# Editing a helical minibinder against a NEW3 domain protein

Our target is the alpha-galactosidase NEW3 domain-containing protein from a candidate division WOR-3 bacterium.

Target sequence: MKKFLLFLPIFLFAQLEFYPLSDTIGNIPVDSFVLFKFYLRNTSPINQVYEIKALPYSAPNNWSGILCVKNRCVEIPVPLYDTLRANEFDTTIHLTIYPNNQSGEGIYCLKVKSLNDTTIRDSQFVYIFTTGIKEDNSLVIKKAQKEKRFISIIGSFIFLPKRKGVYFQKGKIVLYY

Starting binder: GFEALKRMGVDIFQRALAELEREHREAKDADPEIRQERQAALVYLRAQLRKMKRAETEEEIYDLGYNMRIIVLHILSQ

This is the structural model for those sequences.
Amino acid sequence: MKKFLLFLPIFLFAQLEFYPLSDTIGNIPVDSFVLFKFYLRNTSPINQVYEIKALPYSAPNNWSGILCVKNRCVEIPVPLYDTLRANEFDTTIHLTIYPNNQSGEGIYCLKVKSLNDTTIRDSQFVYIFTTGIKEDNSLVIKKAQKEKRFISIIGSFIFLPKRKGVYFQKGKIVLYY
Amino acid sequence: GFEALKRMGVDIFQRALAELEREHREAKDADPEIRQERQAALVYLRAQLRKMKRAETEEEIYDLGYNMRIIVLHILSQ
């Protein structure tokens, strides 16, 4: 009986739950992006402040990542902090990866660590594969920007001929198809 | 030339981003997940704009503009 009591405390040292709420594998065009969602719960009996940080484990140099927790978003690897009461959970943790039109494969590590007790930690991996040729006519957009000049931002962009691009109308961004 | 292209690109996206950020602050979204996606996209766009301000070639300006346009389209589709 006393021997089993000694083993039980070892299994009780896991004081958080951290797991994905989405697929952890993204297969996207080079000009797209993919969002990964995560669940974090403080399963300890005290309030915790968690450091949440994402890092490229292996990724093409031009790829970008944005980490969001609640209403705060940062470029990776800048950390964010999440304060959770005992048994409180957070489902707002998102990692978005942008390949920036650079083909390749990426692996990112999302790490969680308690600032109150740094032995309370976990990590998750996400995997991104890029597919296909970009659909957008980037040369066409570049030519439209060079060849089209409108003096007024208001209204005039509706009349831009034939070219896809980003324009302004009445203080708003207007897309021409 | 290059300086004119860069000035135009930076000006277009700086104005666009300012307006999108203002609309985001004023938005009363019912879906907090959509709001959070838009916030991530806006932080991404600001990061790309900083790269555009540091760009040294026309190719960099065109590539950044292409990538930013896609995300602007995504925001506007929401």

Every structure and binding effect we discuss is a model's prediction, and none is an experimental finding.

## Y62T/R69Y

We begin with two swaps in the binder's third helix. Y62 has no steady partner, while R69 rests against the target's I141.

Swapping in Y62T/R69Y is predicted to leave us with a weaker binder. Neither new residue finds a lasting contact, and the binder adopts a different pose. Losing the I141 contact may matter, but we cannot separate the swaps. The starting design remains our best so far, the incumbent.

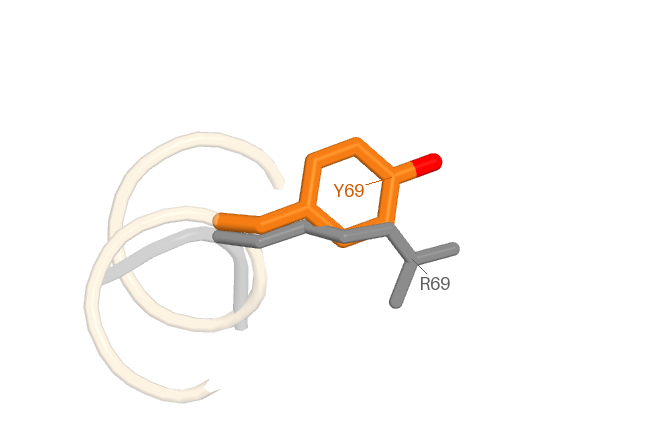
R69Y, with the old binder laid onto the new pose, the old side chain gray and the new one orange; target residues, blue in these close-ups, are too distant to appear here. Dashes in these pictures mark polar contacts in a single prediction; the description keeps to bonds found in a majority of the models.

## Q39L

In the binder's second helix, Q39 hydrogen-bonds to the backbone of target N71 and lies against C73.

Where Q39L is made, predicted affinity climbs. Leucine gives up the hydrogen bond and packs against the target's R72 and C73. The pose shifts, and binder V43 reaches target I66. This stretch of strand probably rewards nonpolar cover more than a polar link. We carry Q39L forward.

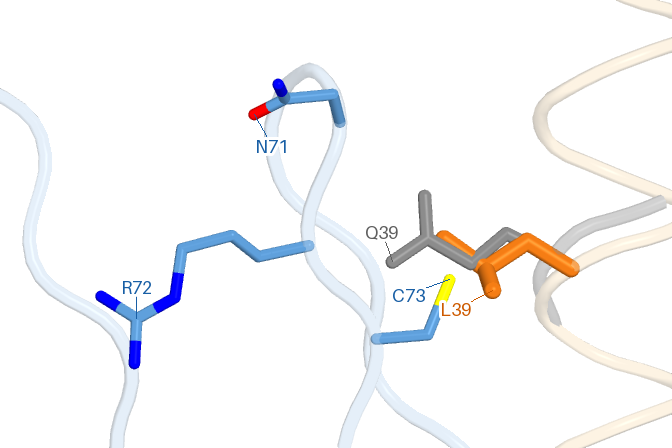
Q39L beside target N71, R72 and C73.

## H74R

Binder H74, in the third helix, leans on the target's F33.

H74R has essentially no effect on modelled binding. Arginine keeps the F33 contact, presumably because its long stem can stand in for the ring, and adds no partner. Elsewhere, binder Q36 stops packing against target T92. The incumbent stays.

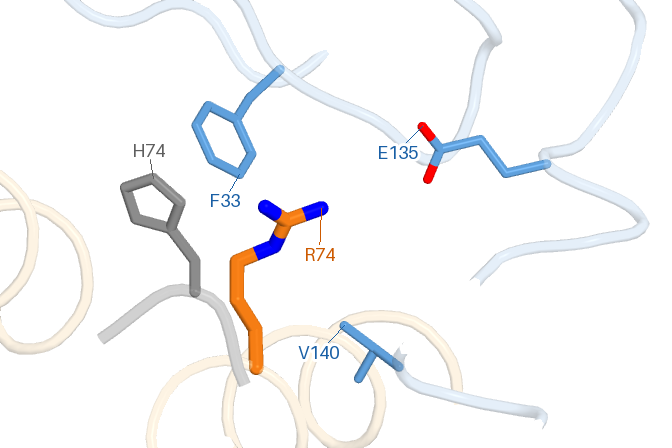
H74R with target F33, E135 and V140.

## Q36E/R50Q

Now look at two polar residues in the second helix. Q36 nestles against target C68, T92 and H94, hydrogen-bonding to H94 and to the backbones of K70 and T92. R50 forms a salt bridge with target E75.

We assess Q36E/R50Q for binding to the target, and the mutant is predicted to bind far less strongly than the incumbent. The pose is different, with E36 against target V78 and Q50 unpartnered. Glutamate cannot donate hydrogen bonds as glutamine does, and a neutral residue at 50 cannot form a salt bridge. Either loss could explain the result, and we keep neither swap.

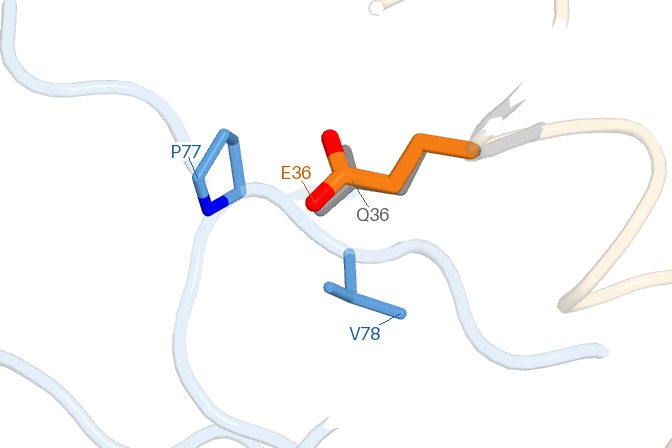
Q36E with target P77 and V78, the old binder laid onto the new pose.

## L20Y

L20 sits in the binder's first helix, without a consistent target contact.

Swapping in L20Y is expected to weaken the binder. Tyrosine finds no partner either, yet the pose moves. Binder I12 and R69 pick up target I153 and F168, respectively, while binder Q48 loses its hydrogen bond to target S64. The effect looks indirect, and the contacts offer no clear cause. L20 stays.

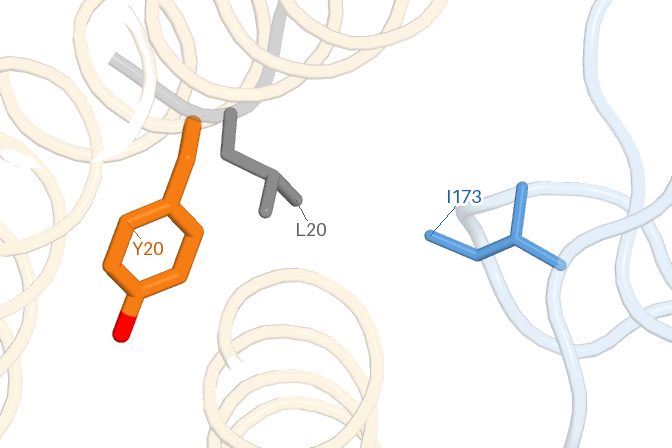
L20Y near target I173.

## K51R/S77A

K51, in the binder's second helix, only grazes target S64. S77, at the end of the third, holds no lasting contact.

With K51R/S77A, computed affinity rises. R51 forms a salt bridge with target E75, already the partner of binder R50. A77 tucks against V140 and K143 on a target helix. As the pose shifts, binder E23 pairs with target R149, binder L73 meets A144, and binder R69 meets F168.

Arginine's reach plausibly suits the acidic site, while alanine favors a helix and fits a close, nonpolar approach. We cannot divide the credit, and both swaps join the incumbent.

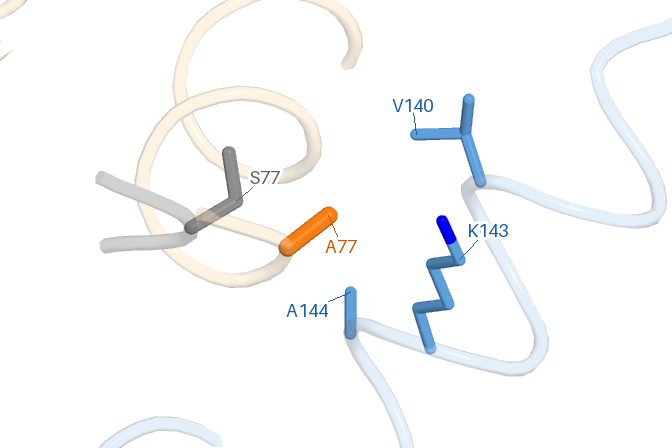
S77A with target V140, K143 and A144.

## L20Y/E33L

In the incumbent's present pose, L20 touches target F150. E33, in the binder's second helix, makes a salt bridge with target K37.

L20Y/E33L weakens predicted binding. Y20 now lies against target I154, and L33 merely brushes K37 and H94. The pose shifts, breaking the bridge from binder E23 to target R149 and bringing binder R22 near the like-charged target R163. The lost charge pairs are a plausible cost, but L20Y was already unfavorable on its own, so we cannot pin this on E33L. We drop both.

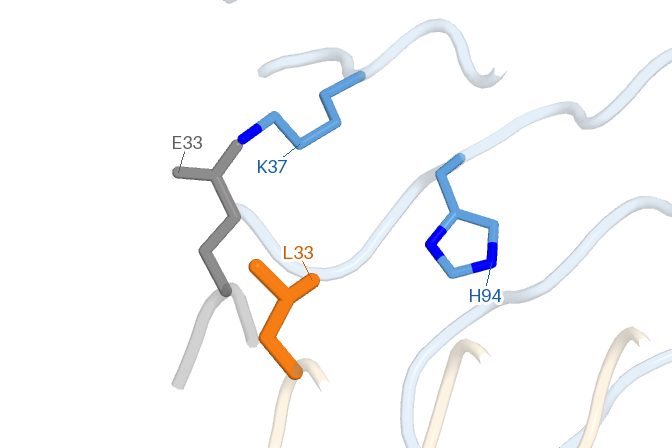
E33L beside target K37 and H94.

## I12T

I12, in the binder's first helix, rests on target V166.

When we assess I12T against the target, the mutant is predicted to bind about as strongly as the incumbent. Threonine keeps the packing and adds a hydrogen bond to the V166 backbone. However, binder I70 lets go of target D31, and binder L76 of target E147. Gains and losses may simply cancel. We retain isoleucine.

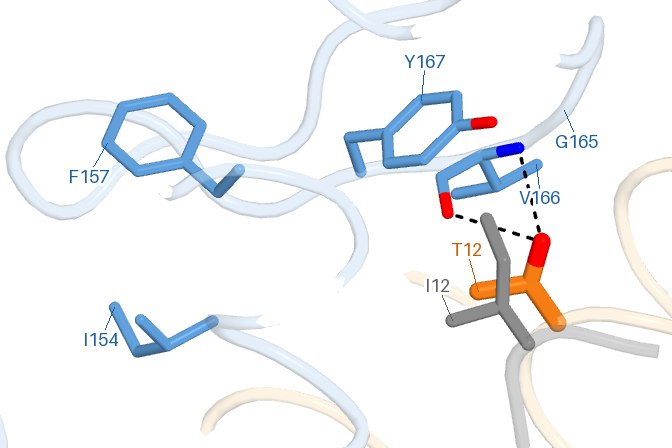
I12T among target I154, F157, G165, V166 and Y167.

## I70L/A77V

Back in the third helix, I70 touches target D31, and A77 sits against target V140 and K143.

Swapping in I70L/A77V gives what the model rates a weaker binder. L70 still reaches D31, but V77 only skims K143. Binder N67 gains a hydrogen bond to target N101, while binder L73 and L76 leave A144 and binder H74 leaves V140. That pattern suggests branched valine is too bulky for the close approach to the target helix, although neither swap is tested alone. The incumbent stands.

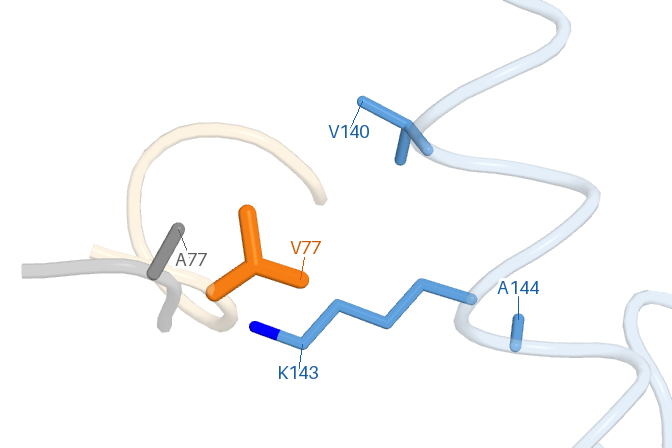
A77V with target V140, K143 and A144.

## Y44A/H74K

Y44, in the binder's second helix, lies across the target's strand residues S64, I66 and Y98 and hydrogen-bonds to N100. Binder H74 touches target F33 and V140.

Where Y44A/H74K is made, predicted affinity falls steeply. A44 still touches I66 and Y98 but loses S64 and N100. K74 keeps F33 and trades V140 for a salt bridge with target E135, while binder R51 loses its bridge to E75. Removing the large ring is the likelier culprit, though this pair alone cannot show it. Neither swap is kept.

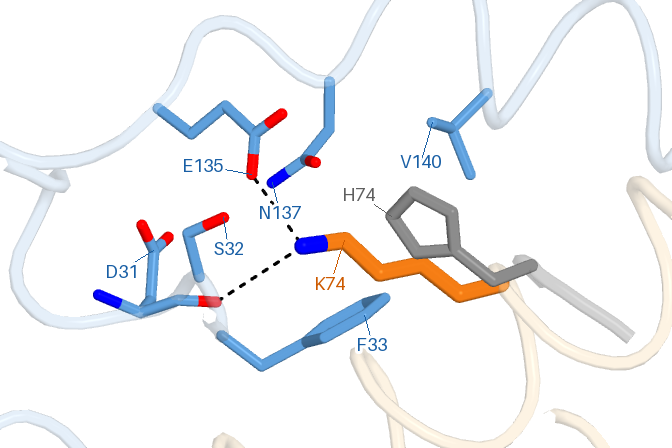
H74K with target D31, S32, F33, E135, N137 and V140.

## L39S/Y62F

Binder L39 now covers target N71, R72 and C73. Binder Y62 makes only glancing contact with target V166.

L39S/Y62F weakens binding in the model. Serine scarcely reaches C73, and F62 has no steady partner. Set beside Q39L, this fits the idea that position 39 needs nonpolar bulk, although Y62F may contribute. We keep the incumbent.

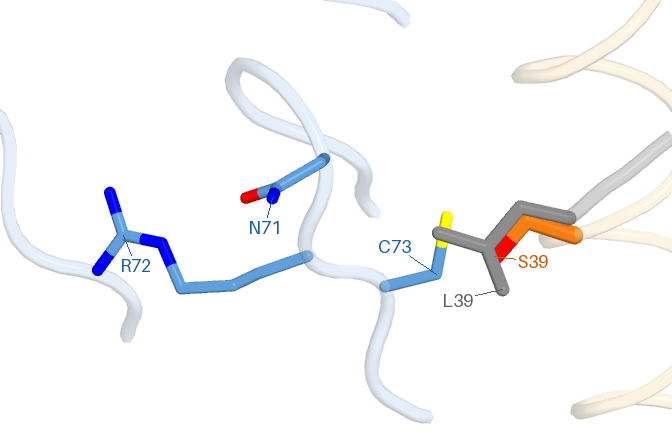
L39S beside target N71, R72 and C73.

## R15N/I71L

R15, in the binder's first helix, currently has no regular partner. I71, in the third, packs against the target's aromatic F33 and Y98.

Assessed for target binding, the R15N/I71L mutant is predicted to bind much less strongly than the incumbent. L71 touches the same rings, and N15 just brushes target V166 and L175. The pose shifts, separating binder E23 from target R149, Y44 from target S64, and I70 from target D31, though new packing appears on target I153 and F168.

The local contacts do not explain so large a drop. Leucine's different branching might reseat the helix, or asparagine might destabilize the first helix. Both are discarded.

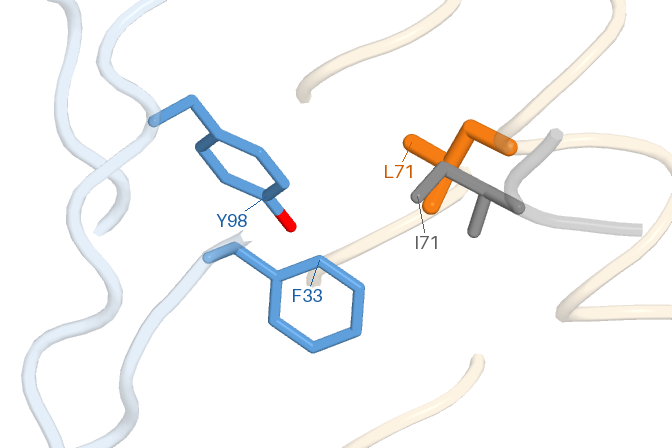
I71L against target F33 and Y98.

## I70Y/I71V

Here we change neighbors in the binder: I70, which touches target D31, and I71, which touches target F33 and Y98.

Swapping in I70Y/I71V is expected to leave a far weaker binder. Y70 spreads over target D31, S32 and E135, but the shorter V71 keeps only Y98. The pose moves, and binder Y66 loses its hydrogen bond to D31. Binder E23 and L73 also lose their partners, target R149 and A144. We may be crowding one position while underfilling the next, so notice that extra contacts need not mean a better fit. Both isoleucines stay.

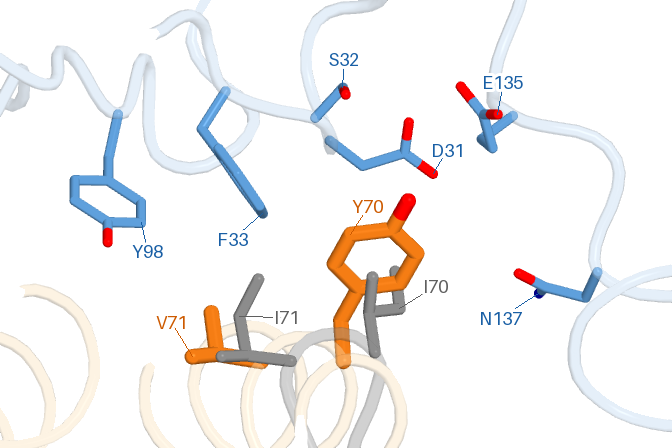
I70Y/I71V with target D31, S32, F33, Y98, E135 and N137.

## Y44A

Now we change binder Y44 by itself. Recall that it packs against target S64, I66 and Y98 and hydrogen-bonds to N100.

With Y44A, computed affinity drops sharply. The model cannot place the binder with confidence, so we have no new contacts to read. Tyrosine probably serves as an anchor, supplying a broad face and a hydroxyl that alanine lacks. This swap could account for the Y44A/H74K result, leaving lysine's effect unresolved. We keep Y44.

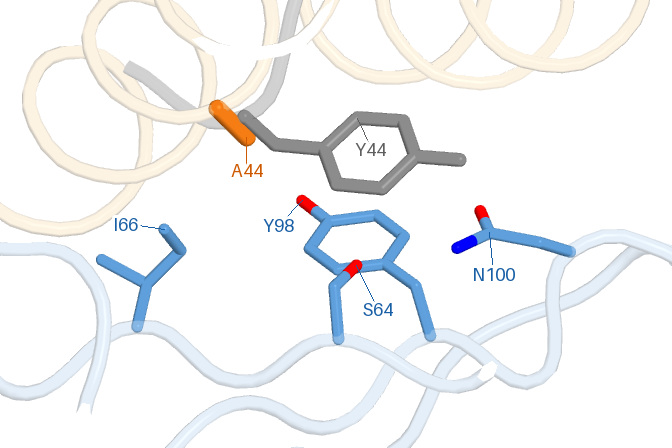
Y44A with target S64, I66, Y98 and N100.

## M8K/H74R

M8, in the binder's first helix, touches target V166. Binder H74 lies against target F33 and V140.

M8K/H74R improves predicted binding. K8 makes only a faint contact with target S156. R74 keeps F33 and V140, forms a salt bridge with target E135 and hydrogen-bonds to N137. In the shifted pose, binder I70 moves from target D31 to N137, and the backbone of binder A77 hydrogen-bonds to target K143.

Arginine seems well matched, with its stem on nonpolar residues and its charged tip at a polar loop. But remember that H74R alone made no difference earlier. The pose that came with K51R/S77A may have brought new partners within reach, or M8K may be helping. We carry both swaps forward.

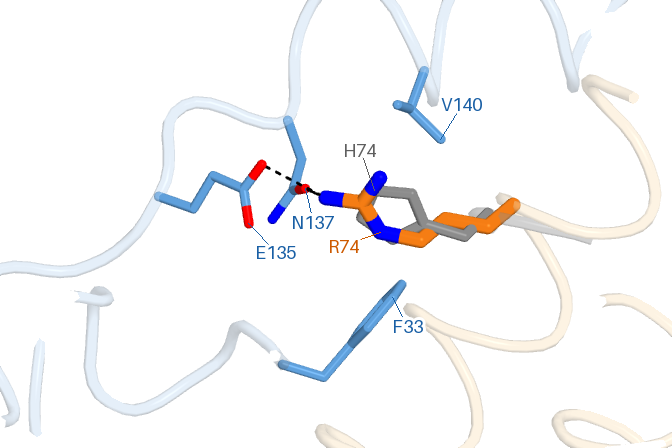
H74R with target F33, E135, N137 and V140.

## R15K

Binder R15 still has no steady contact with the target.

We assess R15K for binding, and the mutant is predicted to bind about as strongly as the incumbent. Lysine is likewise unpartnered. Elsewhere, binder A77 gains packing on target V140, and binder Q48 loses its hydrogen bond to target S64. Keeping the charge at an unengaged position probably changes little. The incumbent stays.

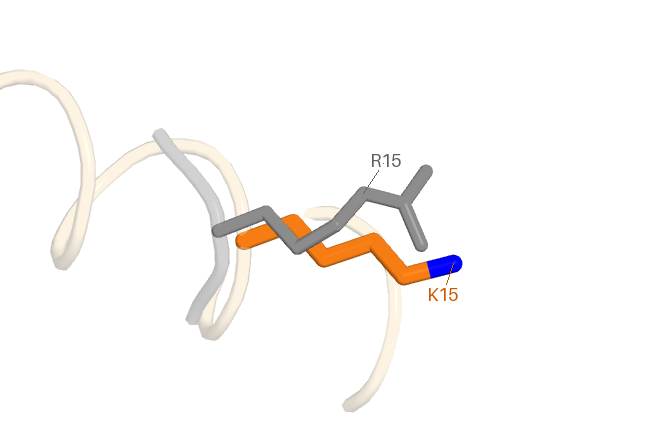
R15K, with no target residue near enough to be drawn.

## What this target wants

Our best design carries M8K/Q39L/K51R/H74R/S77A. It is predicted to bind far better than the start, with a confidently modelled interface.

Final binder: GFEALKRKGVDIFQRALAELEREHREAKDADPEIRQERLAALVYLRAQLRRMKRAETEEEIYDLGYNMRIIVLRILAQ

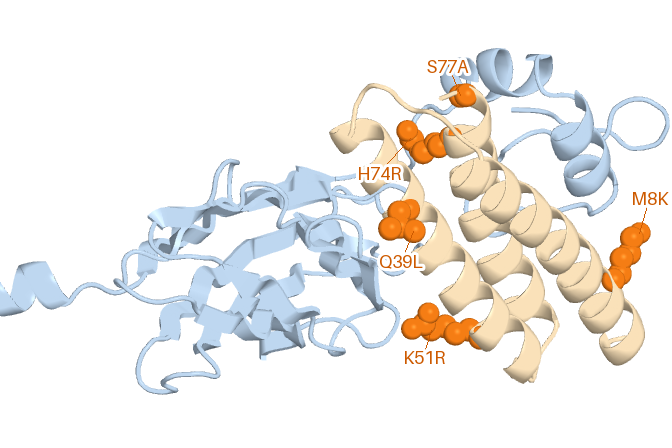
The final complex, with the target pale blue, the binder pale orange and side chains that differ from the start shown as orange spheres.

The predictions favor a second helix that covers the target's strands. The clearest evidence is for tyrosine at binder position 44, over target I66 and Y98, and leucine at 39, against target R72 and C73. Around them, the favored design keeps hydrogen-bonding glutamine at 36, glutamate at 33 for target K37, and arginines at 50 and 51 for target E75.

On the third helix, the predictions favor isoleucines at 70 and 71, the latter against target F33 and Y98, a small residue at 77, and, in the final setting, arginine at 74 near target E135. These preferences rest on paired swaps and are less certain. The first helix contributes E23, paired with target R149, and tolerates threonine at 12 or lysine at 15.

Above all, the predictions argue against cutting position 44 down to alanine. They also disfavor tyrosine at 20 and, more tentatively, shrinking 39, enlarging 77, reshaping 70 and 71, or removing the hydrogen bonds and charge pairs along the second helix.